# Minibinder design against a Pseudomonas CdiI immunity protein

The target is a CdiI immunity protein domain-containing protein from Pseudomonas, and the sequence used may be a single domain of it.

Target sequence: MKPKPNMMPLIGLLFVFNIENVCDEKREEVIVSKKINIDSELSELFDVLLKSEFLRYPPGAQDKYIEIINYYLKVGGSFDDLFEGMDTYFDQSIHDQRHFMEVLLSCLKCYQSENAPES

The binder is a 93-residue minibinder with this starting sequence: KKADFVKEVWLRNENGNELLVKFLLLRNKKTGEPYVRAIAFTEEGRPVAIIDIDKEGNILMEIIPPSSESELSLKVDEKVRDEIIALALEILQ

The site spans helices and loops of the target. Met8, Ile11 and Phe15 offer a hydrophobic helical surface, followed by a loop running from Ile19 to Val22. Arg56, Tyr57 and Pro58 form another patch, and an acidic stretch includes Glu84 and Asp87.

All structures are models, and computation alone decides whether a change strengthens, weakens or maintains binding. Each variant is compared with its parent, the best design up to that point.

## The loop near target Arg56

S68Q is predicted to be tolerated, ranking about level with the parent. Binder Ser68 only grazes target Arg56, whereas the longer glutamine hydrogen bonds to its backbone. A bond at an exposed edge may gain little over one to water, and the change is not kept.

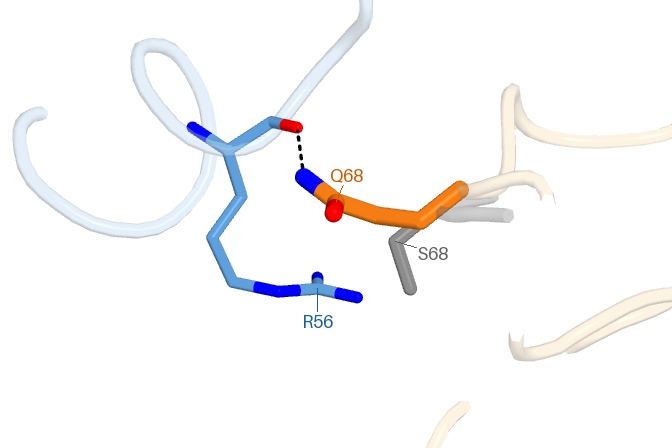
S68Q beside target Arg56, with the old side chain gray, the new one orange and target residues blue. Here and below, any dashes link polar atoms that lie close in one sampled model; the discussion ignores those that don't recur across predictions.

S67E ranks far worse. Binder Ser67 brushes target Pro58, and the glutamate finds no lasting partner. Nearby, binder Arg46 loses its salt bridge to target Glu53 and its packing against target Arg56, while binder Glu71 loses its salt bridge to that arginine. The added negative charge may upset this network of charged side chains.

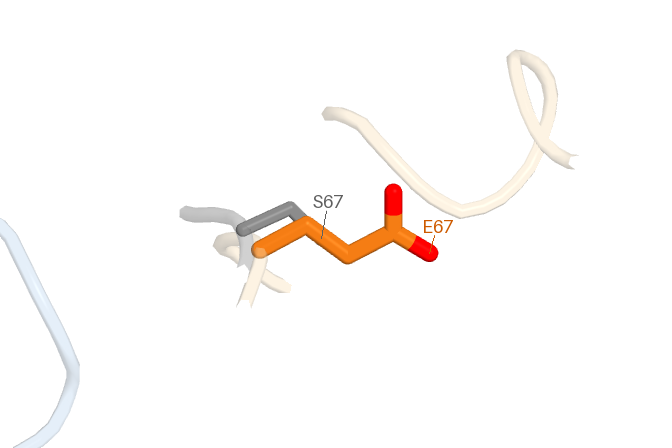
S67E, with no target residue close enough to be drawn.

## The N-terminus and central strands

With K1A, predicted affinity decreases sharply. Binder Lys1 makes only glancing contact with target Asp87, and alanine makes none that persists. Losing a positive charge near an acidic stretch could contribute, but the contacts do not explain so large an effect.

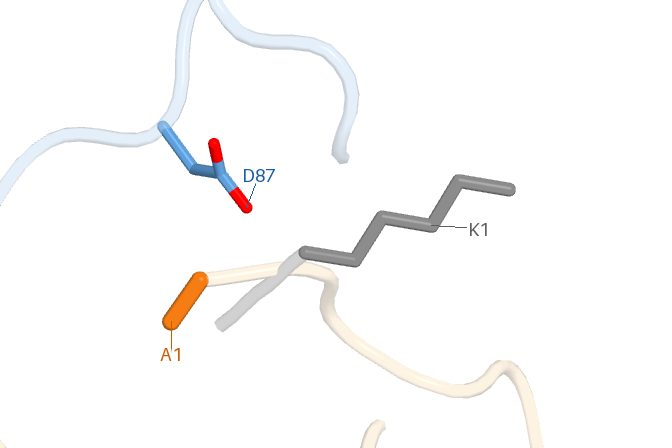
K1A, shown with target Asp87.

L24F+R37Q is predicted to bind far worse, and the binder can no longer be placed reliably. In the parent, binder Leu24 rests against target Glu20, while binder Arg37 forms a salt bridge with that glutamate and hydrogen bonds to the backbone of target Gly85. Glutamine cannot supply the charge and phenylalanine may crowd the spot, but their effects cannot be separated.

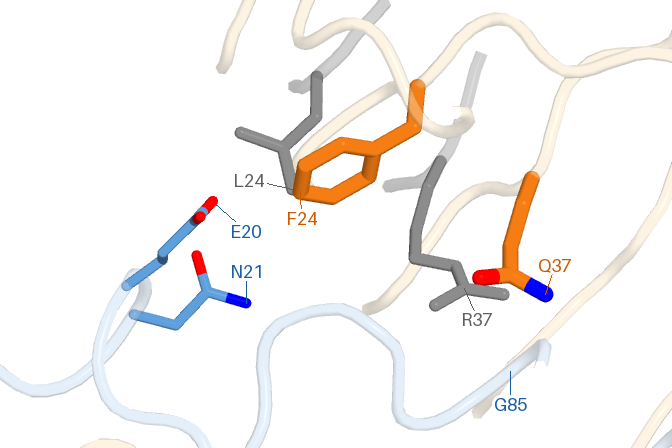
L24F+R37Q, shown with target Glu20, Asn21 and Gly85.

K2L is predicted to be severely damaging and yields no trustworthy model of the complex. Binder Lys2 hydrogen bonds to the backbone of target Glu84 and Met86, lies against target Asp87 and bonds to it through its own backbone. Leucine has no side-chain donor, so it probably cannot satisfy this polar site.

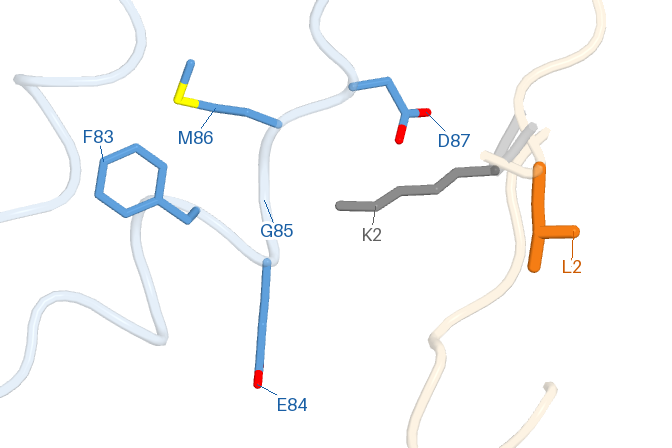
K2L beside the target stretch from Phe83 to Asp87.

K22Y also ranks far worse, with the binding mode left uncertain. Binder Lys22, on the second strand, hydrogen bonds to the backbone of target Glu20 and Asn21. A flexible chain ending in an ammonium group suits neighbouring carbonyls, and a rigid tyrosine ring is unlikely to reproduce that geometry.

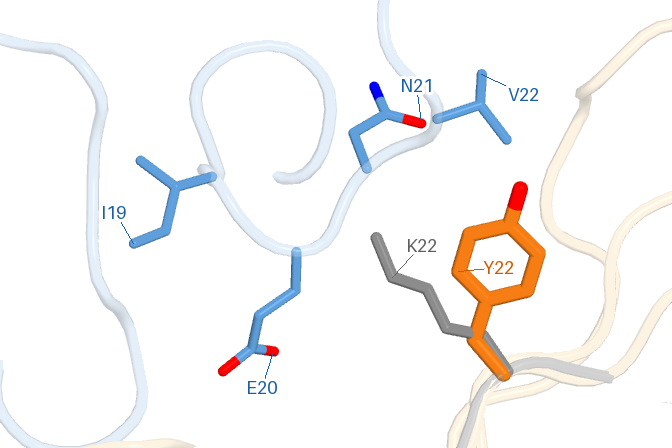
K22Y laid onto the parent's pose, with target Ile19, Glu20, Asn21 and Val22.

K2N is predicted to bind worse. The asparagine merely skims target Asp87, giving up the lysine's hydrogen bonds, and binder Arg46 stops packing against target Arg56. Taken with the leucine variant, this suggests that polarity alone is insufficient here, and that the starting design relies on lysine's reach or charge.

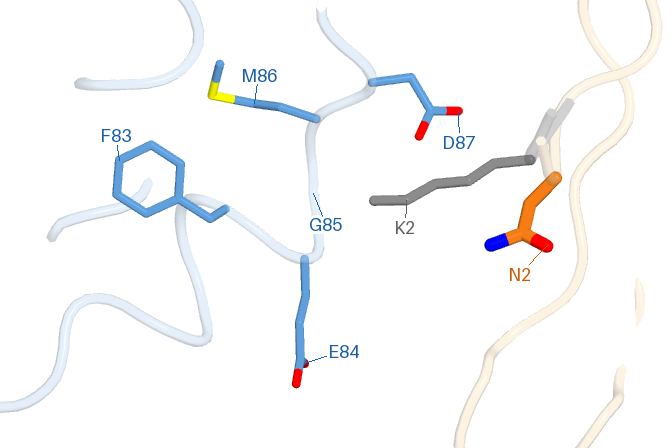
K2N, shown with target Phe83, Glu84, Gly85, Met86 and Asp87.

## The loops facing target Arg56 and Phe15

R46Y+S68P ranks far worse and gives no dependable placement. Binder Arg46 sits close to the like charge of target Arg56, but it also packs against that residue and pairs with target Glu53. Tyrosine removes the repulsion and the salt bridge together. Proline restricts the backbone at binder position 68, which only grazed target Arg56, so either change could be responsible.

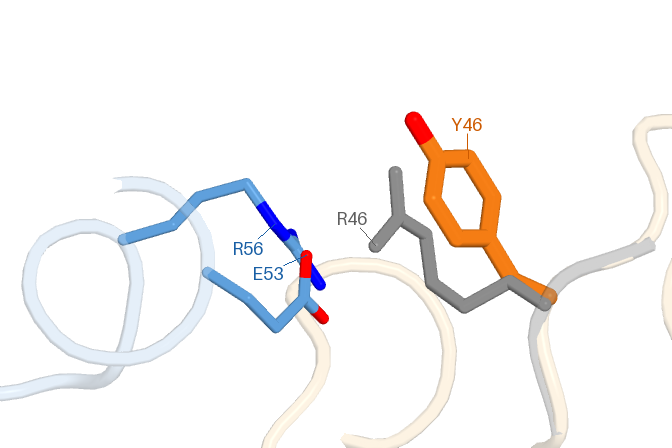
R46Y from this variant laid onto the parent's pose, with target Glu53 and Arg56.

P65F is predicted to bind better. Binder Pro65 has no consistent contact with the target, whereas the phenylalanine lies against target Gly12 and Phe15. Glycine leaves an open patch on the helix, and the ring plausibly covers it while extending the hydrophobic cluster around target Phe15. This variant becomes the parent.

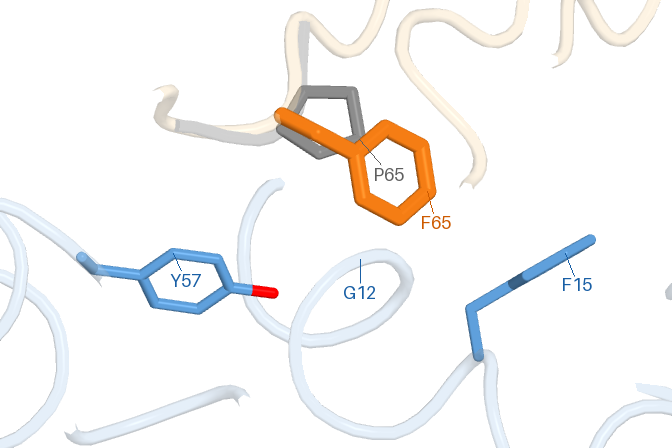
P65F, shown with target Gly12, Phe15 and Tyr57.

With G45S+I63V, predicted affinity increases. Binder Gly45 hardly reaches target Asn21 and Val22, while serine sits against Val22. At binder position 63, the shorter valine keeps contact with target Met8 but gives up Ile11. Elsewhere, binder Ala3 and Phe5 settle against target Glu20, and binder Lys22 releases the backbone of target Glu20 and Asn21. The benefit may come from this repacking, though neither change can be credited alone. Both are carried forward with P65F in the new parent.

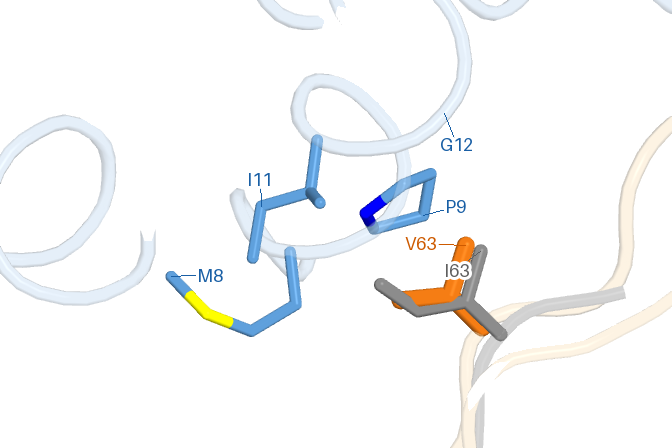
I63V from this variant, shown with target Met8, Pro9, Ile11 and Gly12.

## Around target Phe15 and Glu20

R37Y+P47S is predicted to be highly damaging, and no convincing complex emerges. Tyrosine cannot replace the salt bridge from binder Arg37 to target Glu20, and it may also miss the target Gly85 backbone. Serine removes the nonpolar ring that binder Pro47 sets against target Phe15. Either loss could matter.

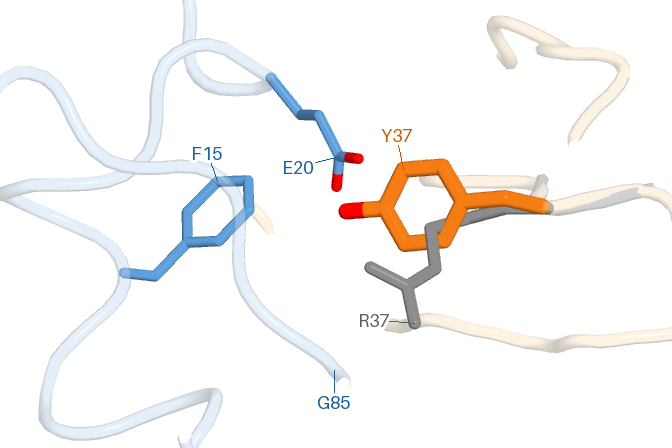
R37Y from this variant laid onto the parent's pose, with target Phe15, Glu20 and Gly85.

S45W+F65R ranks far worse. The tryptophan contacts target Val22, as serine did. The arginine packs against and hydrogen bonds to target Gly12 and Tyr57, but leaves target Phe15. Binder Lys22 regains its bonds to the target backbone, while binder Ala3 loses target Ile19 and Glu20, and binder Phe5 loses Glu20 too. The new polar contacts apparently fail to repay the lost packing, although the tryptophan's bulk may also be at fault.

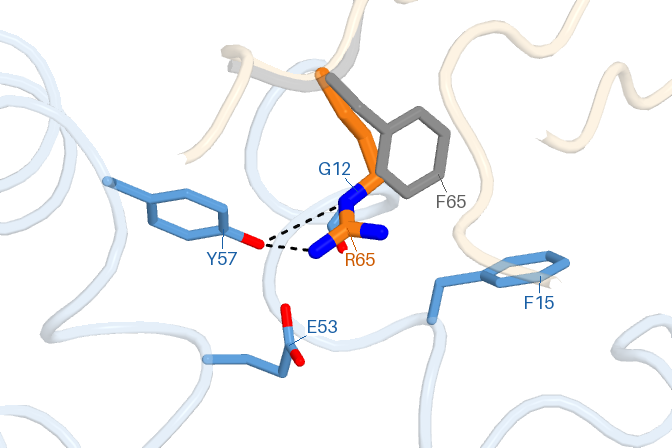
F65R from this variant, shown with target Gly12, Phe15, Glu53 and Tyr57.

## The binder's helix

D82N leaves predicted affinity essentially unchanged. Neither aspartate nor asparagine engages the target from this helical position, so removing the charge presumably has little bearing on the interface. The parent is retained.

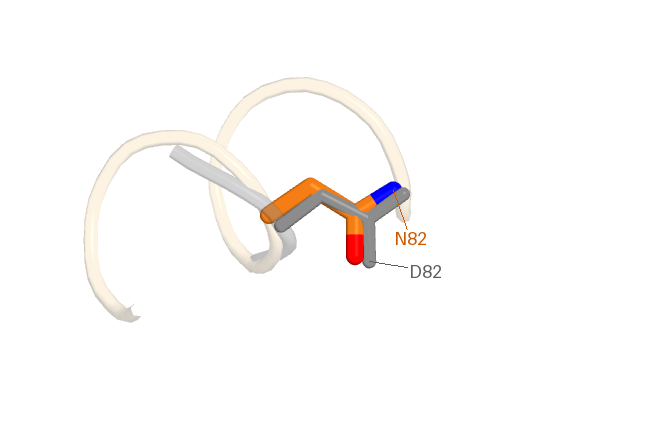
D82N, with no target residue near enough to appear.

## The target loops carrying Glu20 and Arg56

L24Y+E71P is predicted to bind far worse. The tyrosine keeps the leucine's contact with target Glu20 and adds a hydrogen bond to its backbone, and the backbone of binder Lys2 and Ala3 bonds to target Asp87. However, proline abolishes the salt bridge from binder Glu71 to target Arg56, and binder Phe5 leaves target Glu20. The lost charge pair, a constrained loop or crowding by the ring could each outweigh the gains.

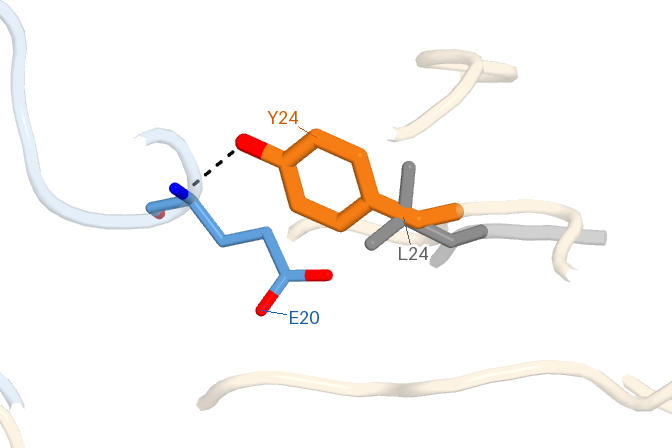
L24Y from this variant, shown with target Glu20.

For R46Y+P66L, predicted affinity decreases steeply. In this parent, binder Arg46 is simply near the like charge of target Arg56, and tyrosine finds no stable contact in its place. Binder Pro66 nestles against target Tyr57, Ala61 and Tyr65, whereas leucine only brushes target Tyr57 and Pro58. Binder Lys29 reaches target Glu84 and binder Lys30 pairs with target Asp81, but binder Ala3 and Phe5 lose their packing. Proline's compact fit is a plausible part of what is missing, though it is not tested alone.

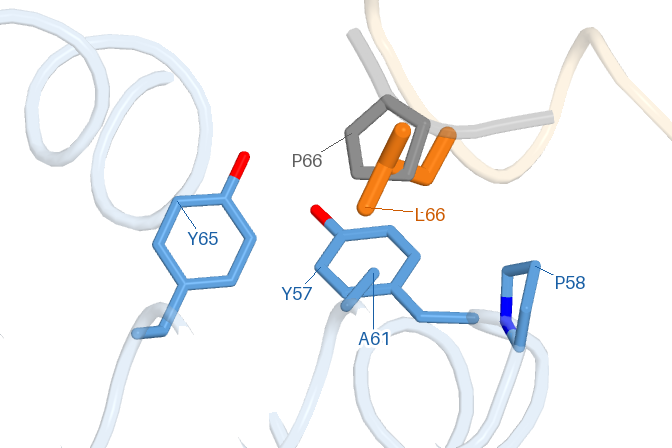
P66L from this variant, shown with target Tyr57, Pro58, Ala61 and Tyr65.

F5H+F41Y ranks worse. Histidine trades binder Phe5's packing against target Glu20 for a hydrogen bond to its backbone. Binder Phe41 lies against target Phe15, Asn21 and Val22; tyrosine keeps Val22 and hydrogen bonds to Asn21 and the Val22 backbone, but loses Phe15. New contacts form with target Val22, Cys23 and Glu28, while binder Ala3 leaves target Ile19, binder Ser45 leaves target Val22 and binder Arg37 releases target Gly85. Together, the changes suggest that added hydrogen bonds are a poor exchange for nonpolar packing here.

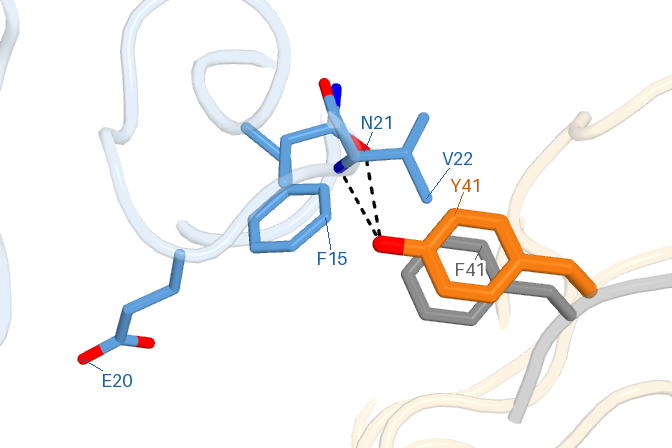
F41Y from this variant, shown with target Phe15, Glu20, Asn21 and Val22.

I39L+R46F is predicted to be strongly damaging. Binder Ile39 spans target Phe15 and Glu20, but leucine holds only Phe15. The phenylalanine replaces a like-charge approach with packing against target Arg56, Tyr57 and Pro58. The whole binder shifts, gaining contacts from its Glu44 to target Arg56, its Pro47 to target Tyr57 and its Lys29 to target Asp87, while its Ala3 and Phe5 detach. The new arrangement seems to cost too much around target Glu20, whichever change drives it.

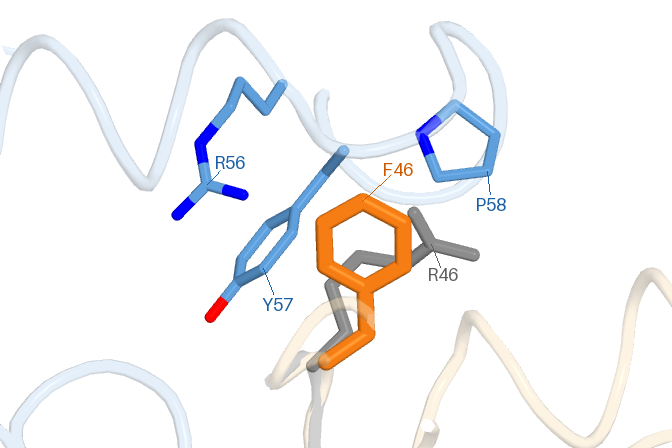
R46F from this variant, with the old binder laid onto the new pose beside target Arg56, Tyr57 and Pro58.

F5S+R37Q is predicted to bind far worse. Neither new side chain holds on to the target, so binder Phe5's packing against target Glu20 disappears along with binder Arg37's salt bridge and its bond to target Gly85. The binder moves, bringing its Lys29 to target Asp87 and its Val63 to target Ile11, while its Ala3, Ile39 and Ser45 lose contacts along the target's Ile19 to Val22 loop. This fits a role for target Glu20 as an anchor.

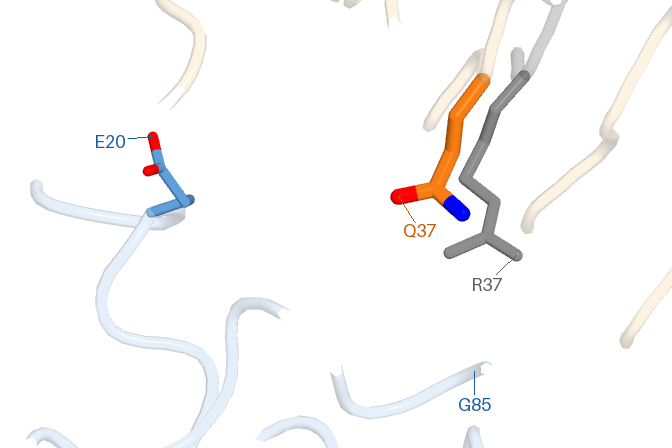
R37Q from this variant, shown with target Glu20 and Gly85.

## The N-terminus beside target Ile19

K1F ranks worse. In this parent, binder Lys1 lies along target Ile19 and Tyr89 and hydrogen bonds to the backbone of target Thr88. Phenylalanine keeps none of this, and binder Ala3 and Phe5 also lose their packing, although binder Lys22 regains the target Glu20 backbone. Since neither alanine nor phenylalanine substitutes for it, lysine's long chain and charged tip may help position the terminus.

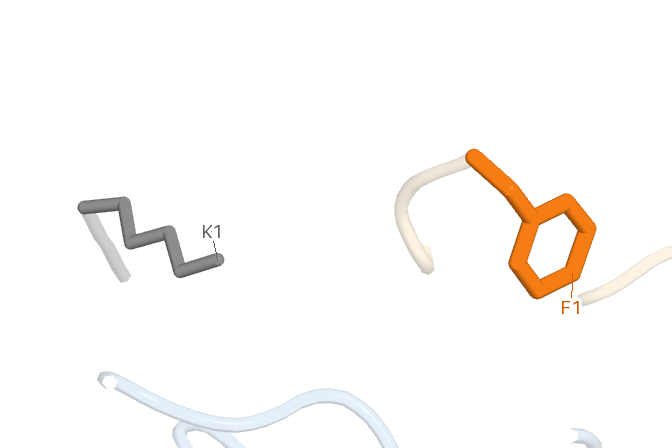
K1F, with the old binder laid onto the new pose and no target residue close enough to be drawn.

## What the target wants from a binder

The best design carries G45S+I63V+P65F. It ranks far better than the starting design, and its interface is predicted with confidence.

Its sequence is: KKADFVKEVWLRNENGNELLVKFLLLRNKKTGEPYVRAIAFTEESRPVAIIDIDKEGNILMEVIFPSSESELSLKVDEKVRDEIIALALEILQ

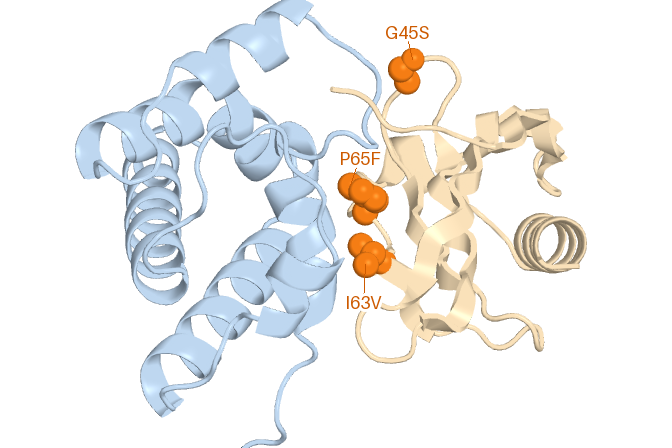
The final complex, with the target pale blue, the binder pale orange and side chains that differ from the start as orange spheres.

The predictions favor nonpolar cover over the target helix bearing Phe15. Binder Ile39, Phe41, Pro47, Ile50 and Phe65 surround that residue, and the aromatic ring at position 65 is the only change predicted to be advantageous on its own. Binder Met61 and Val63 extend the cover to target Met8, with a small serine at binder position 45 against target Val22.

At target Glu20, the models favor a salt bridge from binder Arg37, with packing from binder Ala3, Phe5, Leu24 and Ile39. Every variant replacing binder Arg37 ranks far worse, although each includes a second change. At the edges, the preferred design keeps binder Pro66 against target Tyr57, Ala61 and Tyr65, and pairs binder Glu71 with target Arg56 and binder Lys30 with target Glu84. Lysine is favored at binder position 1, and also at 2 and 22, though those two are tested only in the starting design and have no steady role in the final interface.

The predictions argue against glutamate at binder position 67, and against giving up existing packing for extra hydrogen bonds. They also give no support for replacing binder Arg46 with an aromatic residue, despite the like charge nearby. Many lower-ranking variants gain contacts somewhere while loosening the binder's N-terminus from target Ile19 and Glu20, so a new contact is best weighed against what it displaces.